# Tuning a nanobody against ribosomal protein bS6

A lone tryptophan sits among the β-strands of the target site, near aliphatic side chains and a strand bearing two arginines. The target is small ribosomal subunit protein bS6 from the Microgenomates group, and the binder is a 126-residue nanobody.

Target sequence: MIILQLQKMSYNLTLVLKSTLNTEDRKKISQKVKSNFDKAKITQSDWGQKALAYPIKREASGVFINMDIETEERLKSDFEKTLNSDSNILRHLLIRTN

Starting binder: QVQLVESGGGLVQAGGSLRLSCAVSGRTSNIDLMGWFRQAPGKEREFVATIVEILGINLYADSVKGRFTISRDTAKNMVFLQMNSLKIEDTALYYCAVGRPKDSYSFDWETDPDYWGQGTQVTVSS

The two are predicted to dock like this:
Amino acid sequence: MIILQLQKMSYNLTLVLKSTLNTEDRKKISQKVKSNFDKAKITQSDWGQKALAYPIKREASGVFINMDIETEERLKSDFEKTLNSDSNILRHLLIRTN
Amino acid sequence: QVQLVESGGGLVQAGGSLRLSCAVSGRTSNIDLMGWFRQAPGKEREFVATIVEILGINLYADSVKGRFTISRDTAKNMVFLQMNSLKIEDTALYYCAVGRPKDSYSFDWETDPDYWGQGTQVTVSS
Repeated sequence: MIILQLQKMSYNLTLVLKSTLNTEDRKKISQKVKSNFDKAKITQSDWGQKALAYPIKREASGVFINMDIETEERLKSDFEKTLNSDSNILRHLLIRTN
Repeated sequence: QVQLVESGGGLVQAGGSLRLSCAVSGRTSNIDLMGWFRQAPGKEREFVATIVEILGINLYADSVKGRFTISRDTAKNMVFLQMNSLKIEDTALYYCAVGRPKDSYSFDWETDPDYWGQGTQVTVSS
């Protein structure tokens, strides 16, 4: 019997979205972000609207979505560029945890 | 340069508590993330908790949520990890680490840590 070793990578992704987005738009954004991961286990936590420590793009609050991501694949090379190009994402922070 | 010195480790019975401290000295004005990691013998280093100052949030590994609390005393340049309800599987060498996202958007604890401490041992007995 041959046992394959798979290299797993763990990330935490925090998204800070515009607080003016309705629920459907928030869901579309989170689904678009998740589509960048193939064969990943993603645990999403919706933290709701929170005051920001500093204003971001003149916004004093944002909607926080947190994702724990376990994947066997490297992130696509343009993943962060894709996040940065979405004007509804005020900020993100990607932390590799392993 | 930043220097990190962990303390507060020791031997404790399961169900007990310990408080780890990390003294942070040197040029600290550019530190945005402060975190705790642990490594048991023969295992990979594992994320435990971090303070993300720029976002005003704390993050925890699922294995420690509800039991561990990370905090900071900015006046004393200290980072703490309060560990309650300790389990045998919490036995490990605990490291403090600090860093700054290189482009303000990402941080990789495998390749990007600016500074690590030497670690403090936590041993949980039954």

All structures and binding changes here are computed predictions, not measurements. Numbering runs sequentially along each chain, following no antibody scheme, and residues are the binder's unless assigned to the target.

Initially, the binder's CDR2 loop covers a hydrophobic patch around target Trp47, Phe64 and Leu93, while CDR3 pairs its backbone with target Leu94 and Arg96. Each candidate is built from the reference, the best design so far.

## Candidate 1

Swapping Leu55 to Gln and Ile57 to Asp is predicted to destabilize binding. In CDR2, position 55 loses its packing against target Thr14, Phe64, Arg91 and Leu93. Asp57 keeps target Trp47 but trades Phe64 for a salt bridge to Lys50, and the binder shifts. The charge pair apparently cannot repay the lost hydrophobic contact.

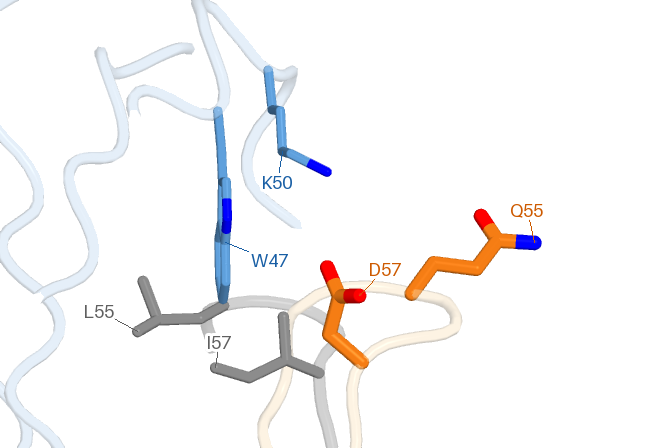
Leu55 to Gln and Ile57 to Asp near target Trp47 and Lys50, with the old binder overlaid on the new pose, old side chains gray, new ones orange and target residues blue. Each close-up shows one of several predicted models, with close polar atoms joined by dashes; the text counts only contacts that most of the models share.

## Candidate 2

Ser104 to Phe with Trp109 to Gln likely leaves complex formation unaffected. In CDR3, Phe104 exchanges a backbone hydrogen bond to target Arg91 for packing against target Glu80, Asn84 and His92, while position 109 gives up only marginal contacts. Gains and losses may cancel, and the reference stands.

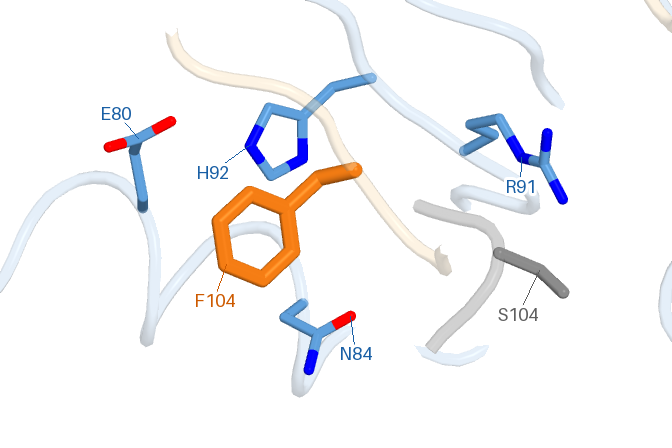
Ser104 to Phe, overlaid on the new pose, with target Glu80, Asn84, Arg91 and His92.

## Candidate 3

The variant with Ser104 to Pro and Phe107 to Pro loses predicted affinity. Pro104 has no stable contact, and Pro107 rests against target Arg91 without the former backbone bonds to target Leu94 and Arg96. Proline lacks an amide hydrogen and restricts the backbone, which probably spoils strand pairing.

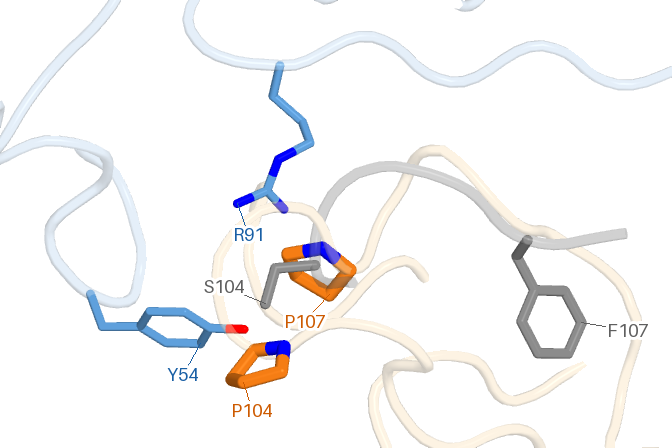
Ser104 to Pro and Phe107 to Pro, overlaid on the new pose, with target Tyr54 and Arg91.

## Candidate 4

Carrying Ile54 to Tyr and Glu110 to Tyr, the binder is expected to bind like the reference. Ile54 lies against target Tyr54 and Arg91, whereas its replacement only grazes target Arg91 and Leu93. Tyr110 replaces a salt bridge to target Arg96 with packing along target Arg96, Thr97 and Asn98, perhaps compensating. Neither swap is kept.

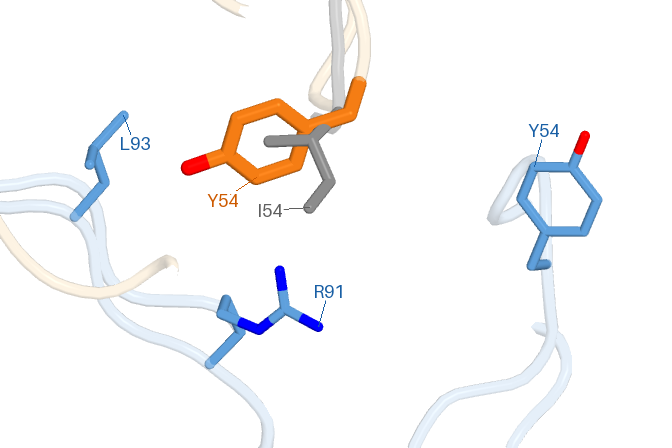
Ile54 to Tyr beside target Tyr54, Arg91 and Leu93.

## Candidate 5

With Ile57 to Arg and Pro101 to Leu, modelled association is disfavored relative to the reference. Arg57 retains target Trp47 but loses Phe64, and in CDR3, position 101 loosens its contact with target Leu93. A charged side chain may suit the aromatic patch poorly, although either swap could be responsible.

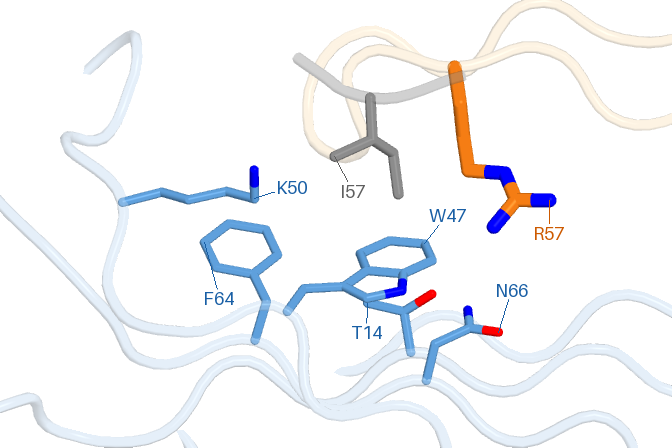
Ile57 to Arg among target Thr14, Trp47, Lys50, Phe64 and Asn66.

## Candidate 6

For Pro101 to Leu with Asp108 to Tyr, the predicted effect on binding is neutral. Leu101 meets target Leu93 as proline does, and Tyr108 keeps target Arg96 while reaching Tyr11. The extra aromatic contact brings no evident benefit, so the reference stays.

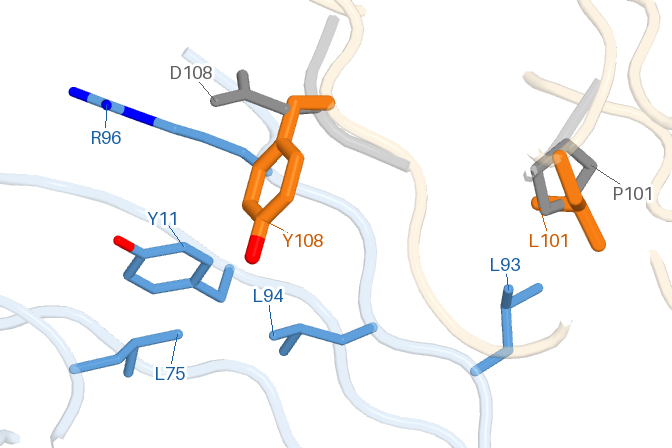
Pro101 to Leu and Asp108 to Tyr with target Tyr11, Leu75, Leu93, Leu94 and Arg96.

## Candidate 7

Ser106 to Gly likely makes no difference to complex formation. The serine only brushes target Glu80, Leu93 and Leu94, and glycine remains similarly peripheral, so there seems little to lose. Serine is retained.

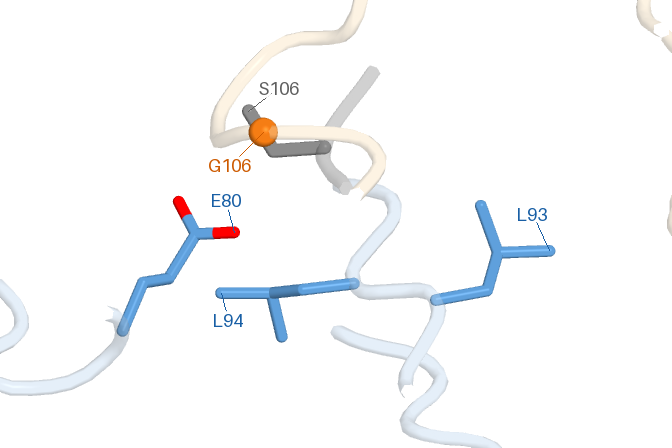
Ser106 to Gly near target Glu80, Leu93 and Leu94.

## Candidate 8

The variant with Pro101 to Leu and Tyr105 to Ser gains predicted affinity. Ser105 preserves the tyrosine's contact with target His92 and backbone bond to target Leu94, and adds a hydrogen bond to target Glu80. Leu101 only skims target Arg91 and Leu93. A small hydroxyl side chain fitting beside the carboxylate is a plausible explanation, but neither swap is tested alone. Both enter the new reference.

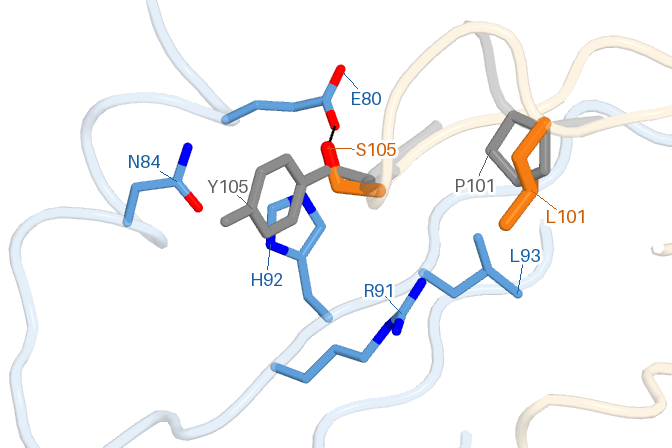
Pro101 to Leu and Tyr105 to Ser with target Glu80, Asn84, Arg91, His92 and Leu93.

## Candidate 9

Carrying Leu55 to His, the binder is predicted to bind worse than the reference. Histidine keeps the leucine's contacts with target Thr14 and Leu93, adds Phe64 and hydrogen-bonds to target Arg91, while Ser104 loses its bond to that arginine. Placing a polar ring on a hydrophobic patch may cost more than the added contacts return.

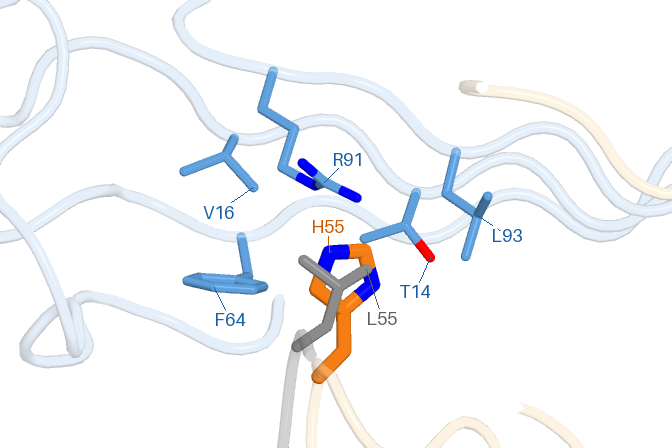
Leu55 to His among target Thr14, Val16, Phe64, Arg91 and Leu93.

## Candidate 10

With Ile57 to Trp and Ser105 to Asn, computed association is strongly disfavored. Trp57 touches target Thr14 and Trp47 but loses Phe64. Asn105 keeps the backbone pairing without the bond to target Glu80, and Ser104 releases target Arg91. Both positions may be intolerant of extra bulk, though their effects cannot be separated.

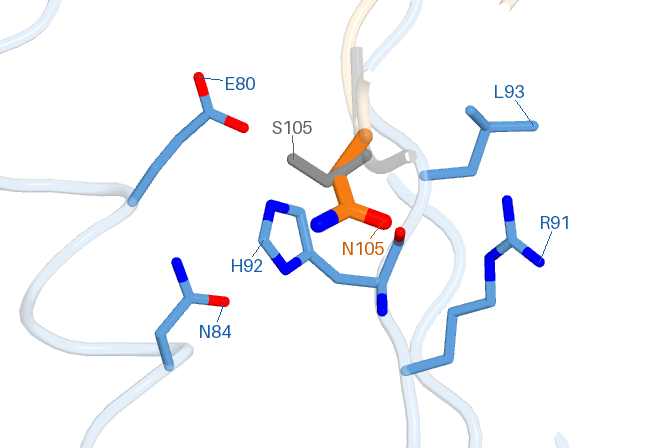
Ser105 to Asn with target Glu80, Asn84, Arg91, His92 and Leu93.

## Candidate 11

Leu59 to His is predicted to be strongly destabilizing for binding. This CDR2 position still lies against target Asn12, now with a hydrogen bond, and also reaches target Ile95. However, the binder moves, separating Ile54 from target Arg91 and Leu55 from target Thr14. The local gain seems to disturb the wider fit.

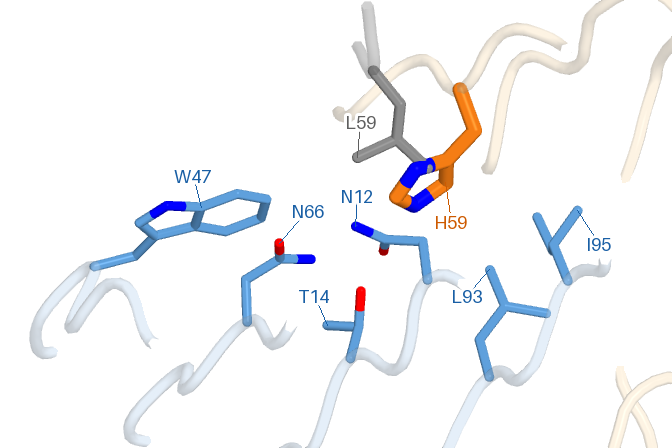
Leu59 to His among target Asn12, Thr14, Trp47, Asn66, Leu93 and Ile95.

## Candidate 12

Ile57 to Leu with Trp109 to Ser likely disfavors complex formation. Leu57 keeps target Trp47 but exchanges Phe64 for Thr14. Ser109 loses the backbone bond that Trp109 makes to target Arg96 in the current reference, and the pose changes, lifting Leu55 off target Thr14 and Leu93. Side-chain branching at 57 may matter, as may the shortened strand pairing.

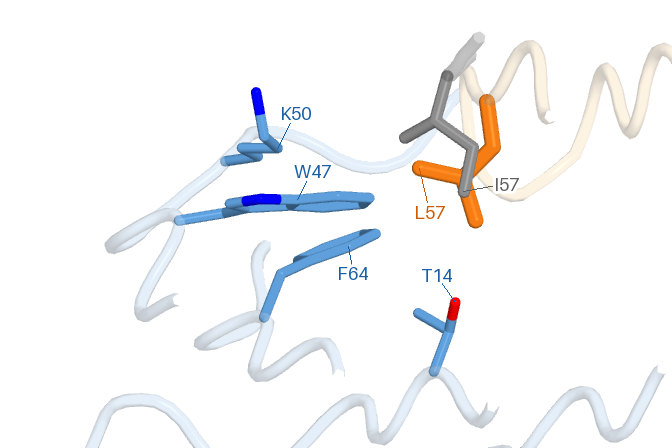
Ile57 to Leu beside target Thr14, Trp47, Lys50 and Phe64.

## Candidate 13

The Ser106 to Tyr variant gains modelled affinity. Where serine makes only glancing contact, tyrosine lies against target Leu94 and Arg96, and Leu101 also settles onto target Leu93. An aromatic ring can cover both a leucine and the long arm of an arginine, which probably explains the gain. This candidate becomes the reference.

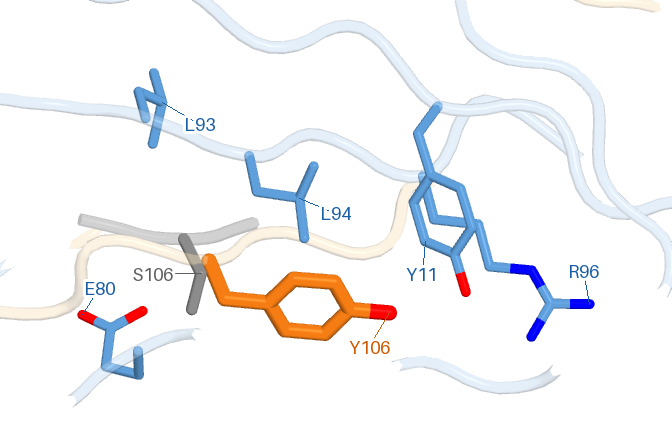
Ser106 to Tyr with target Tyr11, Glu80, Leu93, Leu94 and Arg96.

## Candidate 14

Carrying Asp108 to Glu and Glu110 to Asn, the binder is expected to match the reference. Position 108 stays against target Arg96. Glu110 by now only grazes target Asn98, whereas Asn110 packs there and bonds to its backbone. A bond at the chain's end may be worth little, and neither swap is kept.

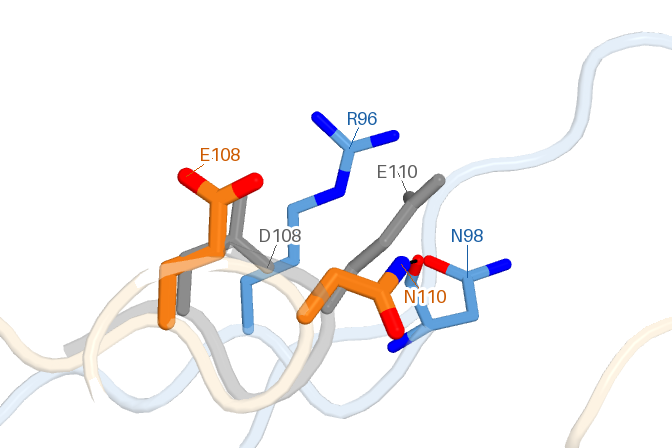
Asp108 to Glu and Glu110 to Asn near target Arg96 and Asn98.

## Candidate 15

With Asn58 to Tyr and Phe107 to Arg, predicted association is strongly disfavored. Position 58 loses a faint contact with target Trp47, and position 107 loses its backbone bonds to target Leu94 and Arg96. The binder shifts, taking Leu55 off target Thr14 and Leu93. Arginine can form such backbone bonds, so phenylalanine may help shape the loop, though Tyr58 could also contribute to the loss.

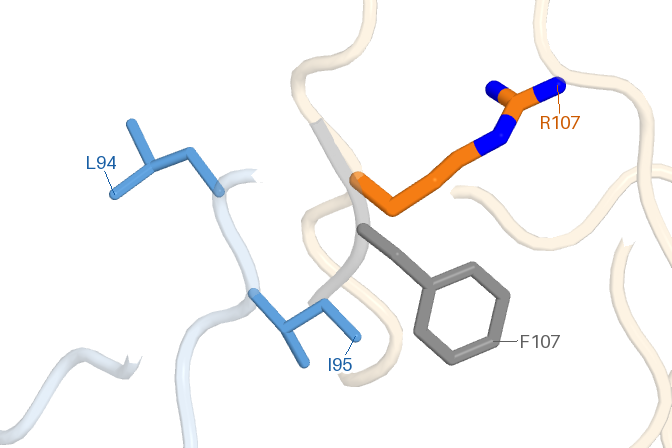
Phe107 to Arg near target Leu94 and Ile95.

## Candidate 16

Ile54 to Phe with Asn58 to Thr is computed to be neutral for binding. Phe54 keeps target Arg91 and adds target Tyr54, while position 58 remains at the fringe of target Trp47. Leu55 loses target Thr14, possibly offsetting the gain. The reference is unchanged.

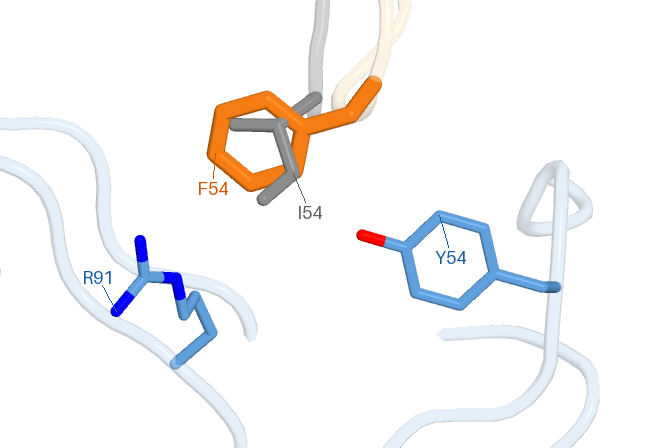
Ile54 to Phe beside target Tyr54 and Arg91.

## Candidate 17

Asn58 to Thr with Glu110 to Lys likely favors complex formation. Before and after, position 58 scarcely reaches target Trp47 and position 110 scarcely reaches target Asn98, so the contacts do not explain the gain. Both swaps are kept.

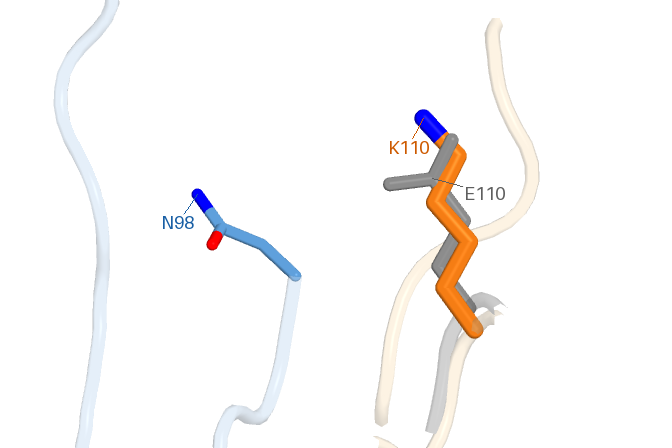
Glu110 to Lys near target Asn98.

## What this target wants

The best design is candidate 17, which combines Asn58 to Thr, Pro101 to Leu, Tyr105 to Ser, Ser106 to Tyr and Glu110 to Lys. It is predicted to bind far better than the starting design, with a confidently modelled interface.

Final binder: QVQLVESGGGLVQAGGSLRLSCAVSGRTSNIDLMGWFRQAPGKEREFVATIVEILGITLYADSVKGRFTISRDTAKNMVFLQMNSLKIEDTALYYCAVGRLKDSSYFDWKTDPDYWGQGTQVTVSS

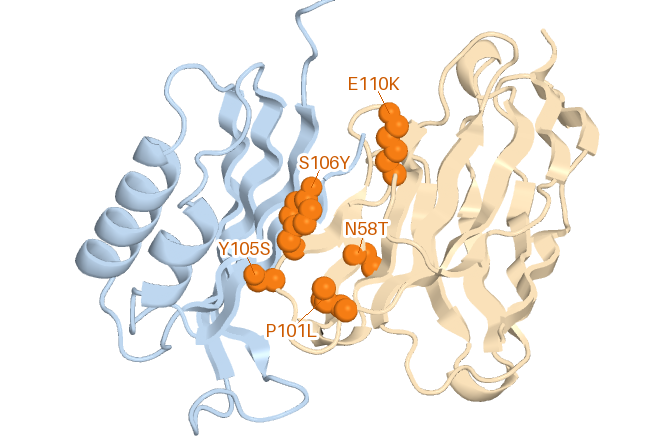
The final complex, with the target pale blue, the binder pale orange and side chains that differ from the start as orange spheres.

The predictions favor a CDR3 whose backbone pairs with target Leu94 and Arg96 through positions 105, 107 and 109. The preferred side chains are a small serine at 105, tyrosine at 106 and the original Phe107 and Trp109. The bond from Ser105 to target Glu80 does not persist in the final model, so it may be dispensable.

In CDR2, the predictions favor aliphatic side chains: Leu55 on target Thr14 and Leu93, Ile57 across target Trp47 and Phe64, and Leu59 against target Asn12. Positions 54, 108 and 110 appear more tolerant. Designs fare worse when they carry polar residues at 55 or 59, replace Ile57, or put proline or arginine at 107, even where the swaps create new hydrogen bonds or a salt bridge.